The target is MopA, a bacterial molybdenum-pterin-binding protein; the chain used here may be only one of its domains. The binder is a nanobody, a single antibody domain that reaches its target mainly through three loops, CDR1, CDR2 and CDR3. Every structure and every verdict on binding below comes from computation, and nothing has been tested in the laboratory.

Target sequence: MDIKFELRYKIWLDRNGKAFGDGPLELLKNIEKNGSLSKAAKEMNMSYSQAWNLLNTIEKRLGIKLVVSKAGGENGGGSEVTDEAKALMKKYEEFREKVDNSLCSIFNEIFN

Starting nanobody: QVQLQESGGGLVQAGGSLRLSCAASGSTSSILLIGWYRQAPGKEREQVAGINNDGTTIYADSVKGRFTISRDNDTVYLQMNSLKPEDTAVYYCAALTRVGRGRISGFDYWGQGTQVTVSS

In silico complex, binder last:
């Protein structure tokens, strides 16, 4: 077959609507990195209100808190990713790695 | 960016063995699969074998039972046994990579090739 393809796909976890996926994962990773929802939103070219609404929506759908405010200290106030969110993030990352490996094998087998 | 370098080609008599190596460098953590391909003069390039990160392998029917692909970190090997004159070709390795969330490259990363010649 002479046609050459790249593989693109999208996948998410549903619980009465989209409850977790690549976008939420990236936002949470950026919050961990920056300690700030505002800075994390900027890095993703999201408004603060877009990021806040995303978190509120998925927290309601999951039934857990993903981000909490941390009190001011040497670095000032900010945002902190919860232990529940970190556990979900780790499971989702493992899931995505296995999905990528499987899709890569199938893609190579069928389209070479 | 990923760079691939083949080695281990040469001249061998029919029934003999060769072991090819594909050494990967650069952004090797993005590699999801390395495959071996071959091209004889005047023929189209064809898949020989592939191995992904979890060790899953695939082989072309023409080499099953004779060739074995394996991986050690960033180096992939192709053990070629019971070689036949029709195995004569330039052998290339190529990589599929993760280029983003939900994005897997096509076969854009290729080595320069190593010649395998099987004499009768």
């Amino acid at each position: 077959m002479d046609i050459k393809f790249e593989l693109r796909y999208k996948i998410w976890l549903d619980r009465n609507g989209k409850a977790f996926g690549d976008g939420p994962l990236e936002l949470l990773k950026n919050i961990e990195k920056n300690g700030s929802l505002s800075k994390a939103a900027k890095e993703m070219n999201m408004s603060y209100s877009q990021a806040w609404n995303l978190l509120n929506t998925i927290e309601k759908r999951l039934g857990i808190k993903l981000v909490v405010s941390k009190a001011g200290g040497e670095n000032g106030g900010g945002s902190e990713v919860t232990d529940e969110a970190k556990a979900l993030m780790k499971k989702y990352e493992e899931f995505r790695e296995k999905v990528d490996n499987s899709l890569c094998s199938i893609f190579n087998e069928i389209f070479n | 960016q990923v760079q691939l370098q083949e080695s281990g080609g040469g001249l061998v008599q029919a029934g003999g063995s060769l072991r090819l190596s594909c050494a990967a460098s650069g952004s090797t953590s993005s590699i999801l699969l390395i495959g071996w391909y071959r091209q004889a003069p005047g023929k189209e390039r064809e898949q020989v074998a592939g191995i992904n990160n979890d060790g899953t392998t695939i082989y072309a029917d023409s080499v099953k039972g004779r060739f074995t692909i394996s991986r050690d970190n960033d180096t992939v090997y192709l053990q070629m046994n019971s070689l036949k004159p029709e195995d004569t070709a330039v052998y290339y390795c190529a990589a599929l990579t993760r280029v983003g969330r939900g994005r897997i490259s096509g076969f854009d990363y290729w080595g320069q090739g190593t010649q395998v010649t099987v004499s009768s």

Residues are numbered straight along each chain as shown, not by an antibody scheme.

In the starting model, CDR3 does much of the work. Its residues G102 and I104 pair backbone to backbone with the target's Y9 and L7, so the loop runs alongside a target strand. On either side of G102 are two arginines: R101 lies against the target's D22, and R103 forms a salt bridge with the target's E6 while sitting close to its like-charged R8. Another arginine, R98, reaches the acidic E97 and D100. The greasier part of the interface lies around the target's C104, F107 and N108, where the binder's L32 and L33 from CDR1 meet L96 from CDR3. The binder's own F107 rests on the target's N108 and N112. CDR2 adds a hydrogen bond from N52 to the target's S105, and I58 lies against E109. Framework residues Y37 and Q47 both hydrogen-bond to N108.

At each step, one or two mutations are made to the incumbent, the best design so far. Try to guess each result from the chemistry before reading on.

## Step 1: G102Q and G106N

G102Q and G106N both replace a CDR3 glycine with a larger, polar residue. Together they are predicted to be deleterious, so the starting design remains the incumbent. Before the change, G102 pairs with the backbone of the target's Y9, while G106 only grazes F5 and E6. Q102 keeps the pairing and adds contact with K10; N106 hydrogen-bonds to F5's backbone and to N112, and lies against the target's F107. The binder's I58 loses its contact with E109, but that seems a small price for so many gains. The contacts do not explain this result.

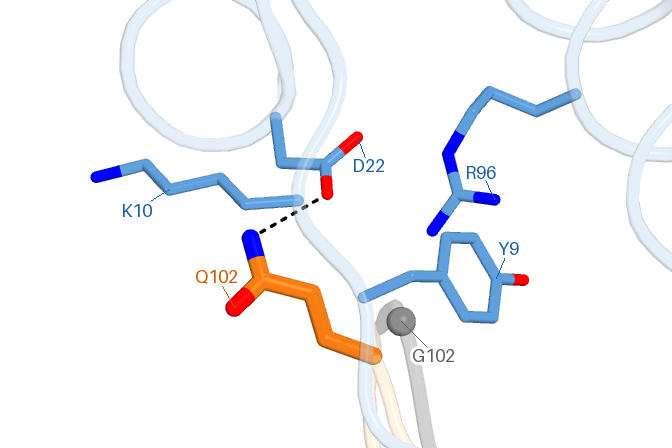
G102Q in close-up, with the old side chain gray, the new one orange and the target's Y9, K10, D22 and R96 blue. Dashes in these pictures mark polar contacts in a single prediction; the text counts only contacts that most of the models share.

## Step 2: L33F and G102P

L33F enlarges a CDR1 side chain, and G102P puts proline into the stretch of CDR3 that pairs with the target. Predicted binding is greatly reduced, and the incumbent stands. L33 originally touches the target's C104 and N108, while G102 pairs with Y9's backbone. With both mutations, the model finds no placement it can trust, so no new contacts can be described. Proline is rigid and has less capacity for backbone hydrogen bonding than other residues, which probably hurts at position 102, but the larger phenylalanine may share the blame.

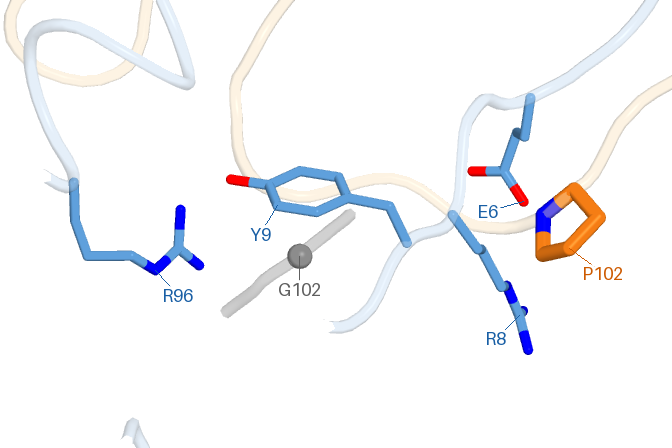
G102P laid onto the earlier design's pose, near the target's E6, R8, Y9 and R96.

## Step 3: L96R

L96R swaps a greasy CDR3 side chain for a long, positively charged one. Alone, it is predicted to be deleterious and is not kept. L96 sits against the target's C104 and F107. R96 still touches both and gains packing and a hydrogen bond with N108, while the binder's F107 loses its contact with N112. More contact has not meant a better prediction. A likely reason is that a charged group is poorly suited to neighbors as nonpolar as C104 and F107.

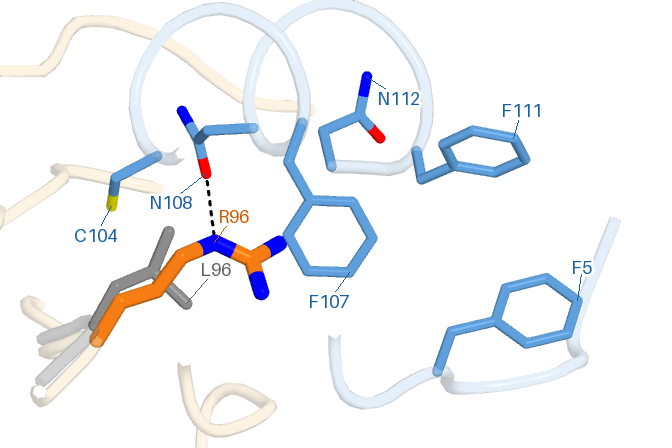
L96R in close-up, with the target's F5, C104, F107, N108, F111 and N112.

## Step 4: T56V

T56V, in CDR2, trades a hydroxyl group for a methyl group at nearly constant size. Predicted binding is improved, and the design with V56 becomes the incumbent. T56 touches the target's S105 only lightly, and V56 has no lasting contact at all. The changes appear nearby: the binder's D54 now hydrogen-bonds to the target's N101 and packs against it, and L33 reaches S105, although I58 loses E109. The benefit may therefore be indirect, through a small shift of the loop, but the contacts cannot confirm that.

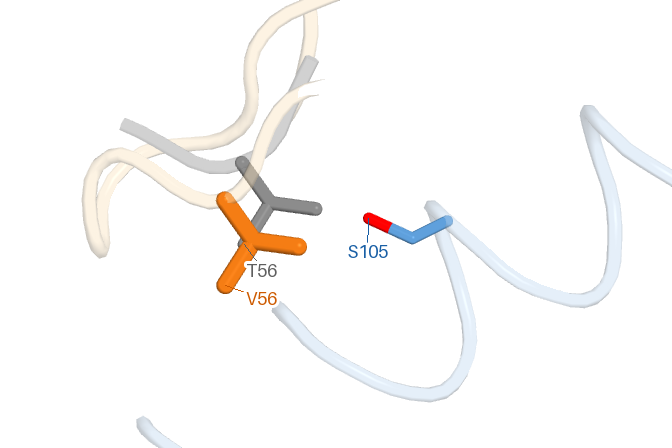
T56V in close-up, with the target's S105.

## Step 5: L32N and R101W

L32N makes a greasy CDR1 position polar, and R101W replaces a charged CDR3 side chain with a large aromatic one. The pair is predicted to be strongly deleterious, leaving the incumbent unchanged. In that incumbent, L32 rests on the target's D100 and C104, while R101 lies against D22 and forms a salt bridge with E26. The double mutant has no dependable pose. Tryptophan cannot replace the arginine's positive charge beside two acids, a plausible part of the problem, though L32N could be just as responsible.

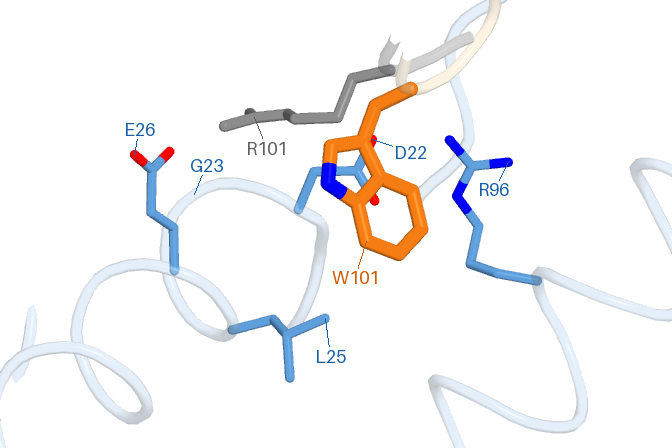
R101W in close-up, with the target's D22, G23, L25, E26 and R96.

## Step 6: D54G and F107S

D54G strips a CDR2 side chain down to hydrogen, and F107S shrinks a CDR3 aromatic to a small polar residue. Predicted binding is essentially unchanged, so neither mutation is adopted. D54 gives up its hydrogen bond and packing with the target's N101, leaving G54 with only a light touch. F107 had been lying on N108 and N112; S107 hydrogen-bonds to N112 instead. Elsewhere, I104 picks up contact with Y9. It may be that neither original side chain contributes much, but two opposing effects could also cancel.

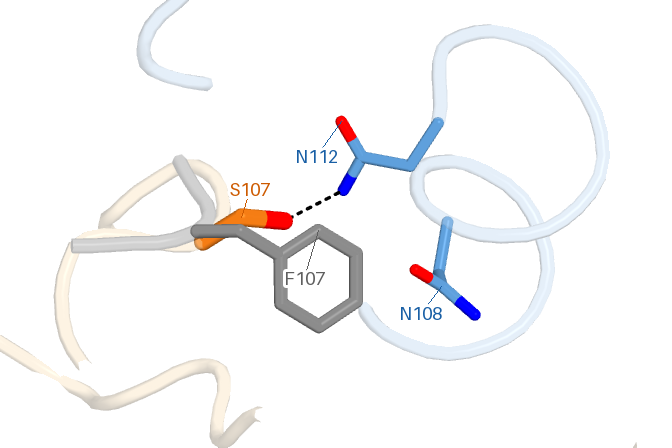
F107S in close-up, with the target's N108 and N112.

## Step 7: L96M and F107N

L96M exchanges one nonpolar side chain for a more flexible one, and F107N replaces an aromatic with a smaller polar residue. Together they are predicted to be beneficial, and the incumbent now carries V56, M96 and N107. M96 keeps all of L96's packing, against the target's C104, F107 and N108. N107 merely brushes N112, where the phenylalanine had packed on both N108 and N112. In exchange, the binder's Q47 moves onto N112, and G106 pairs with F5 through the backbone. Methionine's flexible, nonpolar chain plausibly suits the greasy patch, but the pair leaves the credit unassigned.

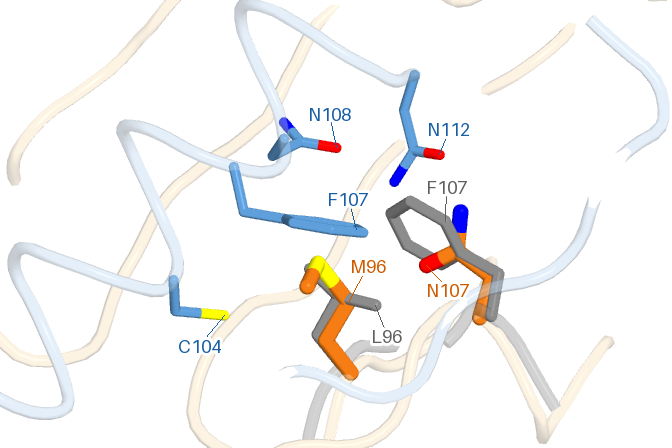
L96M and F107N in close-up, with the target's C104, F107, N108 and N112.

## Step 8: I104F

I104F puts a bulkier aromatic at a CDR3 position that pairs with the target strand. By itself it is predicted to be deleterious, and I104 is retained. I104 pairs with L7's backbone and packs on L7 and D100. F104 preserves all of that and also touches Y9, L103 and C104. Yet the binder's L32 loses D100, and G106 loses its pairing with F5. The extra bulk may be disturbing its neighbors, costing more than the added contact returns.

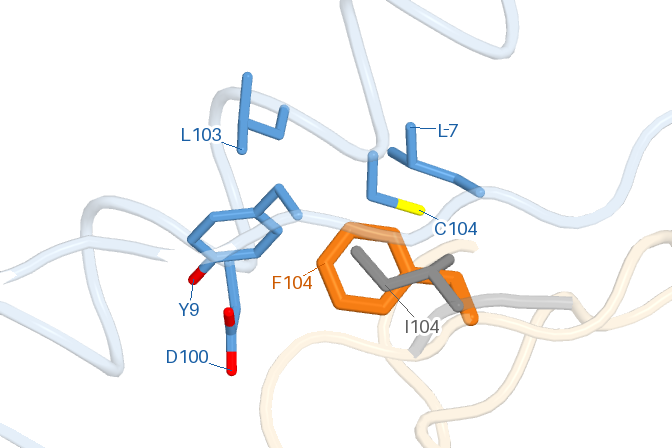
I104F in close-up, with the target's L7, Y9, D100, L103 and C104.

## Step 9: V56N and N107F

V56N makes the CDR2 position polar again, and N107F restores the phenylalanine of the starting design. The combination is predicted to be neutral, and the incumbent keeps V56 and N107. N56 touches the target's S105 as faintly as V56 does. F107 regains its packing on N108 and N112, but Y37 loses its hydrogen bond to N108, Q47 its contact with N112, and G106 its pairing with F5. Gains at the phenylalanine may be offset by losses around it.

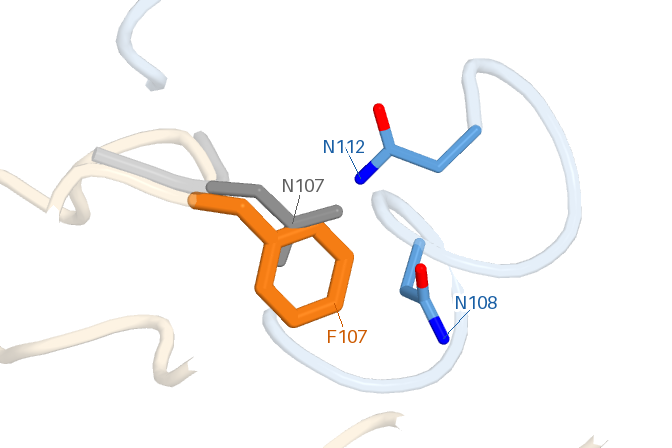
N107F in close-up, with the target's N108 and N112.

## Step 10: R101L and R103Q

R101L and R103Q remove two positive charges from CDR3, leaving one nonpolar and one polar side chain. Predicted binding is reduced, and both arginines stay. R101 packs on the target's D22 and E26 and forms a salt bridge with E26; L101 keeps only the D22 contact. R103 bridges to E6 while tolerating R8 nearby; Q103 still packs on R8 but has no bridge. G106 also loses its pairing with F5. Losing two attractions to acidic residues is the likeliest cause, though the share of each mutation is unknown.

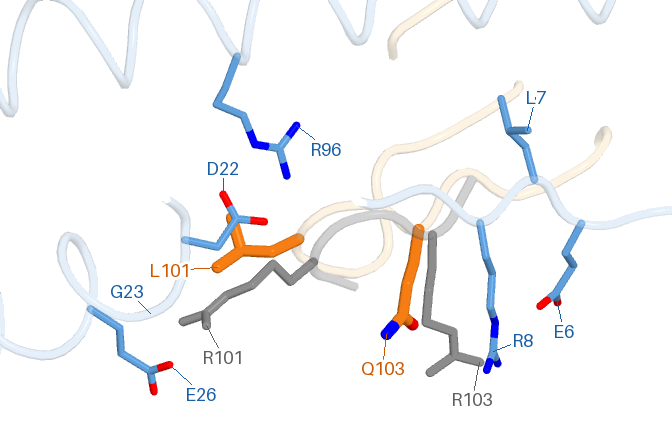
R101L and R103Q in close-up, with the target's E6, L7, R8, D22, G23, E26 and R96.

## Step 11: L32F and R101W

L32F enlarges the CDR1 side chain while keeping it nonpolar, and R101W brings tryptophan back to CDR3. This pair is predicted to be strongly deleterious, so the incumbent is untouched. L32 had been packing on the target's D100 and C104, and R101 on D22 and E26 with a salt bridge to E26. No reliable pose emerges for the double mutant. The loss of R101's charge is again a reasonable suspect, but position 32 changes here too, so tryptophan at 101 is never judged alone.

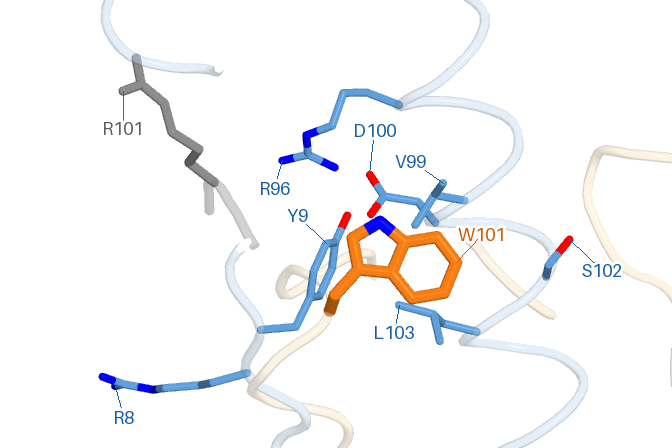
R101W laid onto the earlier design's pose, near the target's R8, Y9, R96, V99, D100, S102 and L103.

## Step 12: R101H and G106V

R101H substitutes a smaller side chain with a weaker tendency to carry positive charge, and G106V gives a CDR3 glycine a nonpolar side chain. Predicted binding is unchanged, and the incumbent holds. H101 keeps its contact with the target's D22 but loses E26. V106 retains the backbone pairing with F5 and adds packing on the target's F5, L7 and F107. Farther off, N52 packs on S105 and D54 forms a salt bridge with K98, while M96 loses N108. The new nonpolar contacts may compensate for the weakened charge at 101.

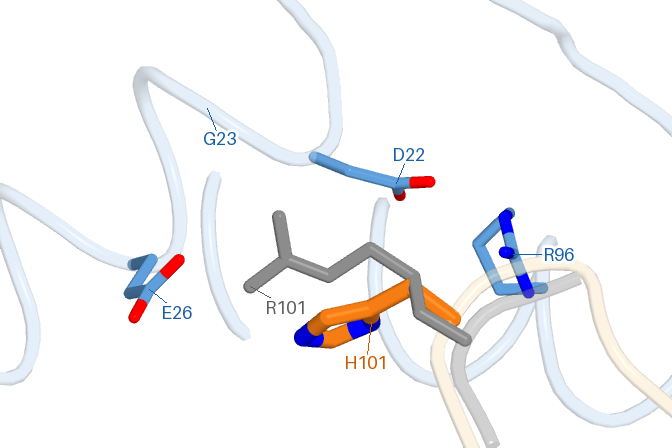
R101H in close-up, with the target's D22, G23, E26 and R96.

## Step 13: N53L and N107Q

N53L makes a CDR2 position nonpolar, and N107Q lengthens a polar CDR3 side chain. The pair is predicted to be deleterious and is set aside. N53 only skims the target's N101, whereas L53 packs on it. N107's light touch on N112 disappears with Q107. Around them, I104 trades D100 for Y9, L32 also lets go of D100, and Q47 leaves N112. Leucine gains little from lying against a polar asparagine, which may be why its added contact does not help.

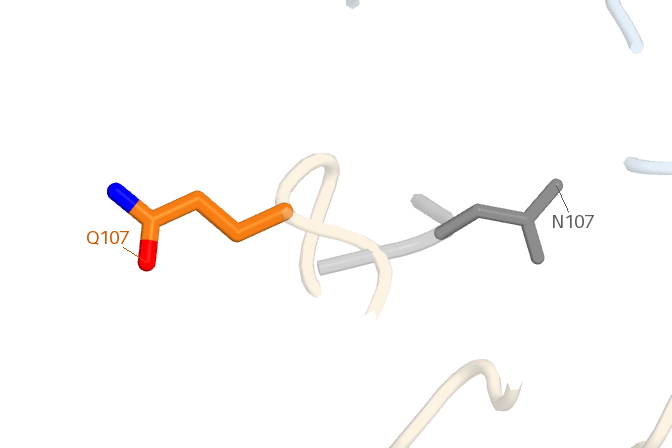
N107Q, with the old binder laid onto the new pose; no target residue lies close enough to be drawn.

## Step 14: I58D and N107F

I58D places a negative charge at the edge of CDR2, and N107F again restores the original phenylalanine. Predicted binding is greatly reduced, and the incumbent survives. Both I58 and D58 make only slight contact with the target's N108 and E109. F107 packs on N108, but Q47 loses its contacts with N108 and N112, and M96 loses N108. Repulsion between D58 and the acidic E109 is a sensible explanation, especially as N107F was part of a neutral pair earlier, though the two mutations are not separated here.

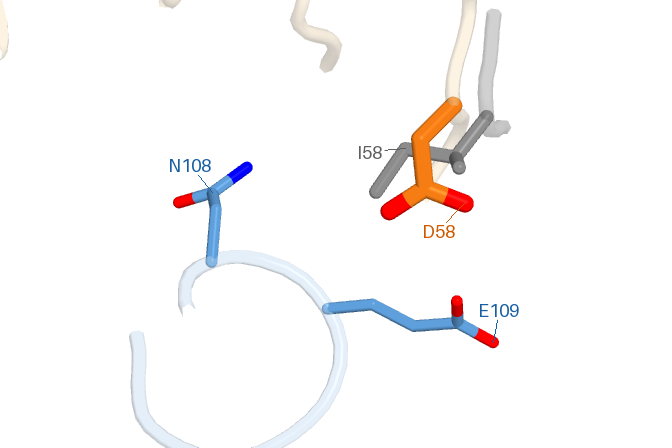
I58D in close-up, with the target's N108 and E109.

## Step 15: S105D

S105D adds a negative charge to CDR3, between I104 and G106. This single mutation is predicted to be strongly deleterious, and S105 remains. The serine makes only faint contact with the target's F5 and E6, so little seems to be at stake. With aspartate, however, the model has no pose worth trusting. The new charge would sit near E6, itself acidic, and repulsion is the probable cause.

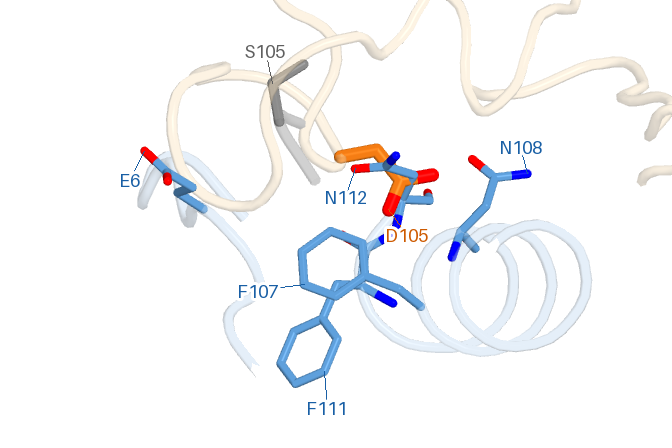
S105D laid onto the earlier design's pose, near the target's E6, F107, N108, F111 and N112.

## Step 16: L32W and M96L

L32W puts the largest natural side chain into CDR1, and M96L returns CDR3 to its original leucine. Together they are predicted to be strongly deleterious, and the incumbent is kept. L32 packs on the target's D100 and C104, and M96 on C104, F107 and N108. The double mutant yields no credible pose. Since earlier incumbents carried L96 with a settled interface, the bulk of W32 is the stronger suspect, though the pairing leaves this unproven.

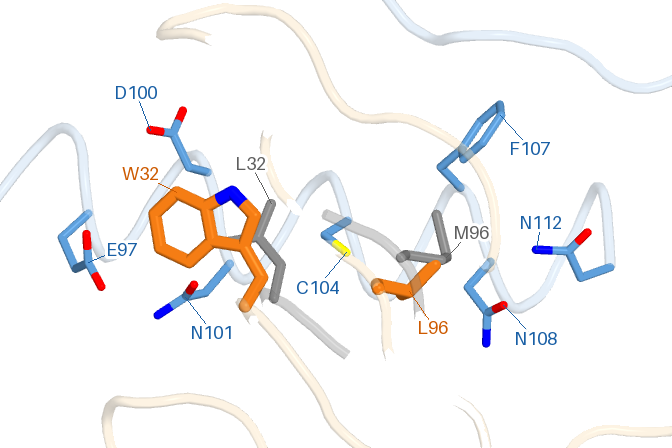
L32W and M96L in close-up, with the target's E97, D100, N101, C104, F107, N108 and N112.

## Step 17: I58M and G106Q

I58M replaces one nonpolar CDR2 side chain with a more flexible one, and G106Q gives a CDR3 glycine a long polar side chain. Predicted binding is improved, and both mutations enter the incumbent. M58 does little, brushing N108. Q106 loses the old backbone pairing with F5, but its side chain hydrogen-bonds to the backbones of F5 and F111 and to N112, and packs on the target's K4, F107 and N112. N107's backbone now bonds to K4, and V99 and R103 pack on E6, while Y37 and Q47 lose contacts. A polar chain that can also pack plausibly suits this mixed surface, though I58M is not ruled out as a contributor.

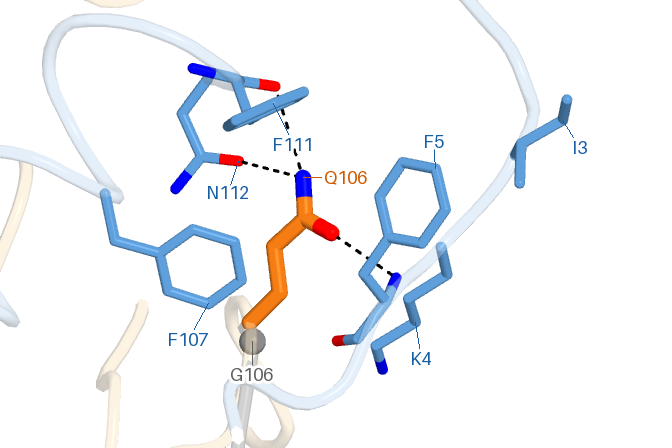
G106Q in close-up, with the target's I3, K4, F5, F107, F111 and N112.

## Step 18: L32F and R103L

L32F tries phenylalanine in CDR1 once more, and R103L removes a positive charge from CDR3. The pair is predicted to be strongly deleterious, and the incumbent does not change. L32 packs on the target's D100 and C104; R103 packs on E6 and R8 and forms a salt bridge with E6. No firm pose is found for the double mutant. Leucine cannot replace the arginine's attraction to E6, a likely contributor alongside the enlarged residue 32.

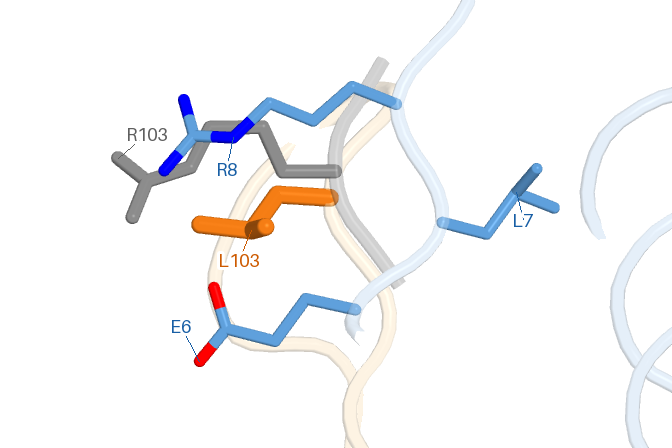
R103L in close-up, with the target's E6, L7 and R8.

## The best design and what this target wants

The best design overall is the incumbent from step 17. It differs from the start by T56V, I58M, L96M, G106Q and F107N, and its predicted binding is greatly improved over the starting design.

Final nanobody: QVQLQESGGGLVQAGGSLRLSCAASGSTSSILLIGWYRQAPGKEREQVAGINNDGVTMYADSVKGRFTISRDNDTVYLQMNSLKPEDTAVYYCAAMTRVGRGRISQNDYWGQGTQVTVSS

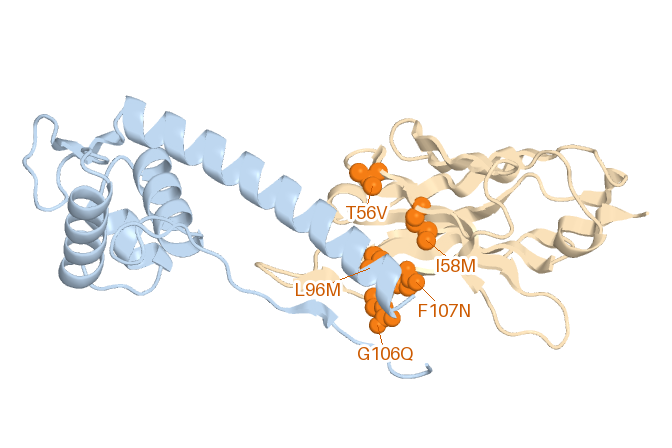
The whole final complex, with the target pale blue, the binder pale orange and the side chains that differ from the start shown as orange spheres.

The predictions favor a CDR3 that lies along the target's strand, with G102 and I104 pairing with Y9 and L7. Proline at 102 appears only in a strongly deleterious pair, and phenylalanine at 104 is deleterious on its own. Beside that strand, the target's acids favor positive charge. R103 faces E6, R101 faces D22 and E26, and R98 faces D100. No replacement at 101 or 103 improves the prediction, although histidine at 101 belongs to a neutral pair. Added negative charge looks risky: S105D fails alone near E6, and I58D fails in a pair near E109.

Around the target's C104 and F107, position 96 wants a flexible, nonpolar side chain. Leucine and methionine both serve, while arginine is deleterious. Leucine at 32 also looks worth keeping, since asparagine, phenylalanine and tryptophan there all appear in strongly deleterious pairs, but none was tried alone.

At 106, a long polar side chain that reaches K4, F5, F111 and N112 looks promising. Its evidence comes from a pair, and the shorter asparagine appeared in a deleterious one. Position 107 is more forgiving: asparagine belongs to a beneficial pair, while serine and restored phenylalanine each appear in a neutral one. In CDR2, valine at 56 is beneficial alone despite having no lasting contact of its own. That is a useful caution, as is I104F with its many new contacts: on this target, counting contacts is a poor substitute for asking whether each side chain's charge, size and polarity suit its surroundings.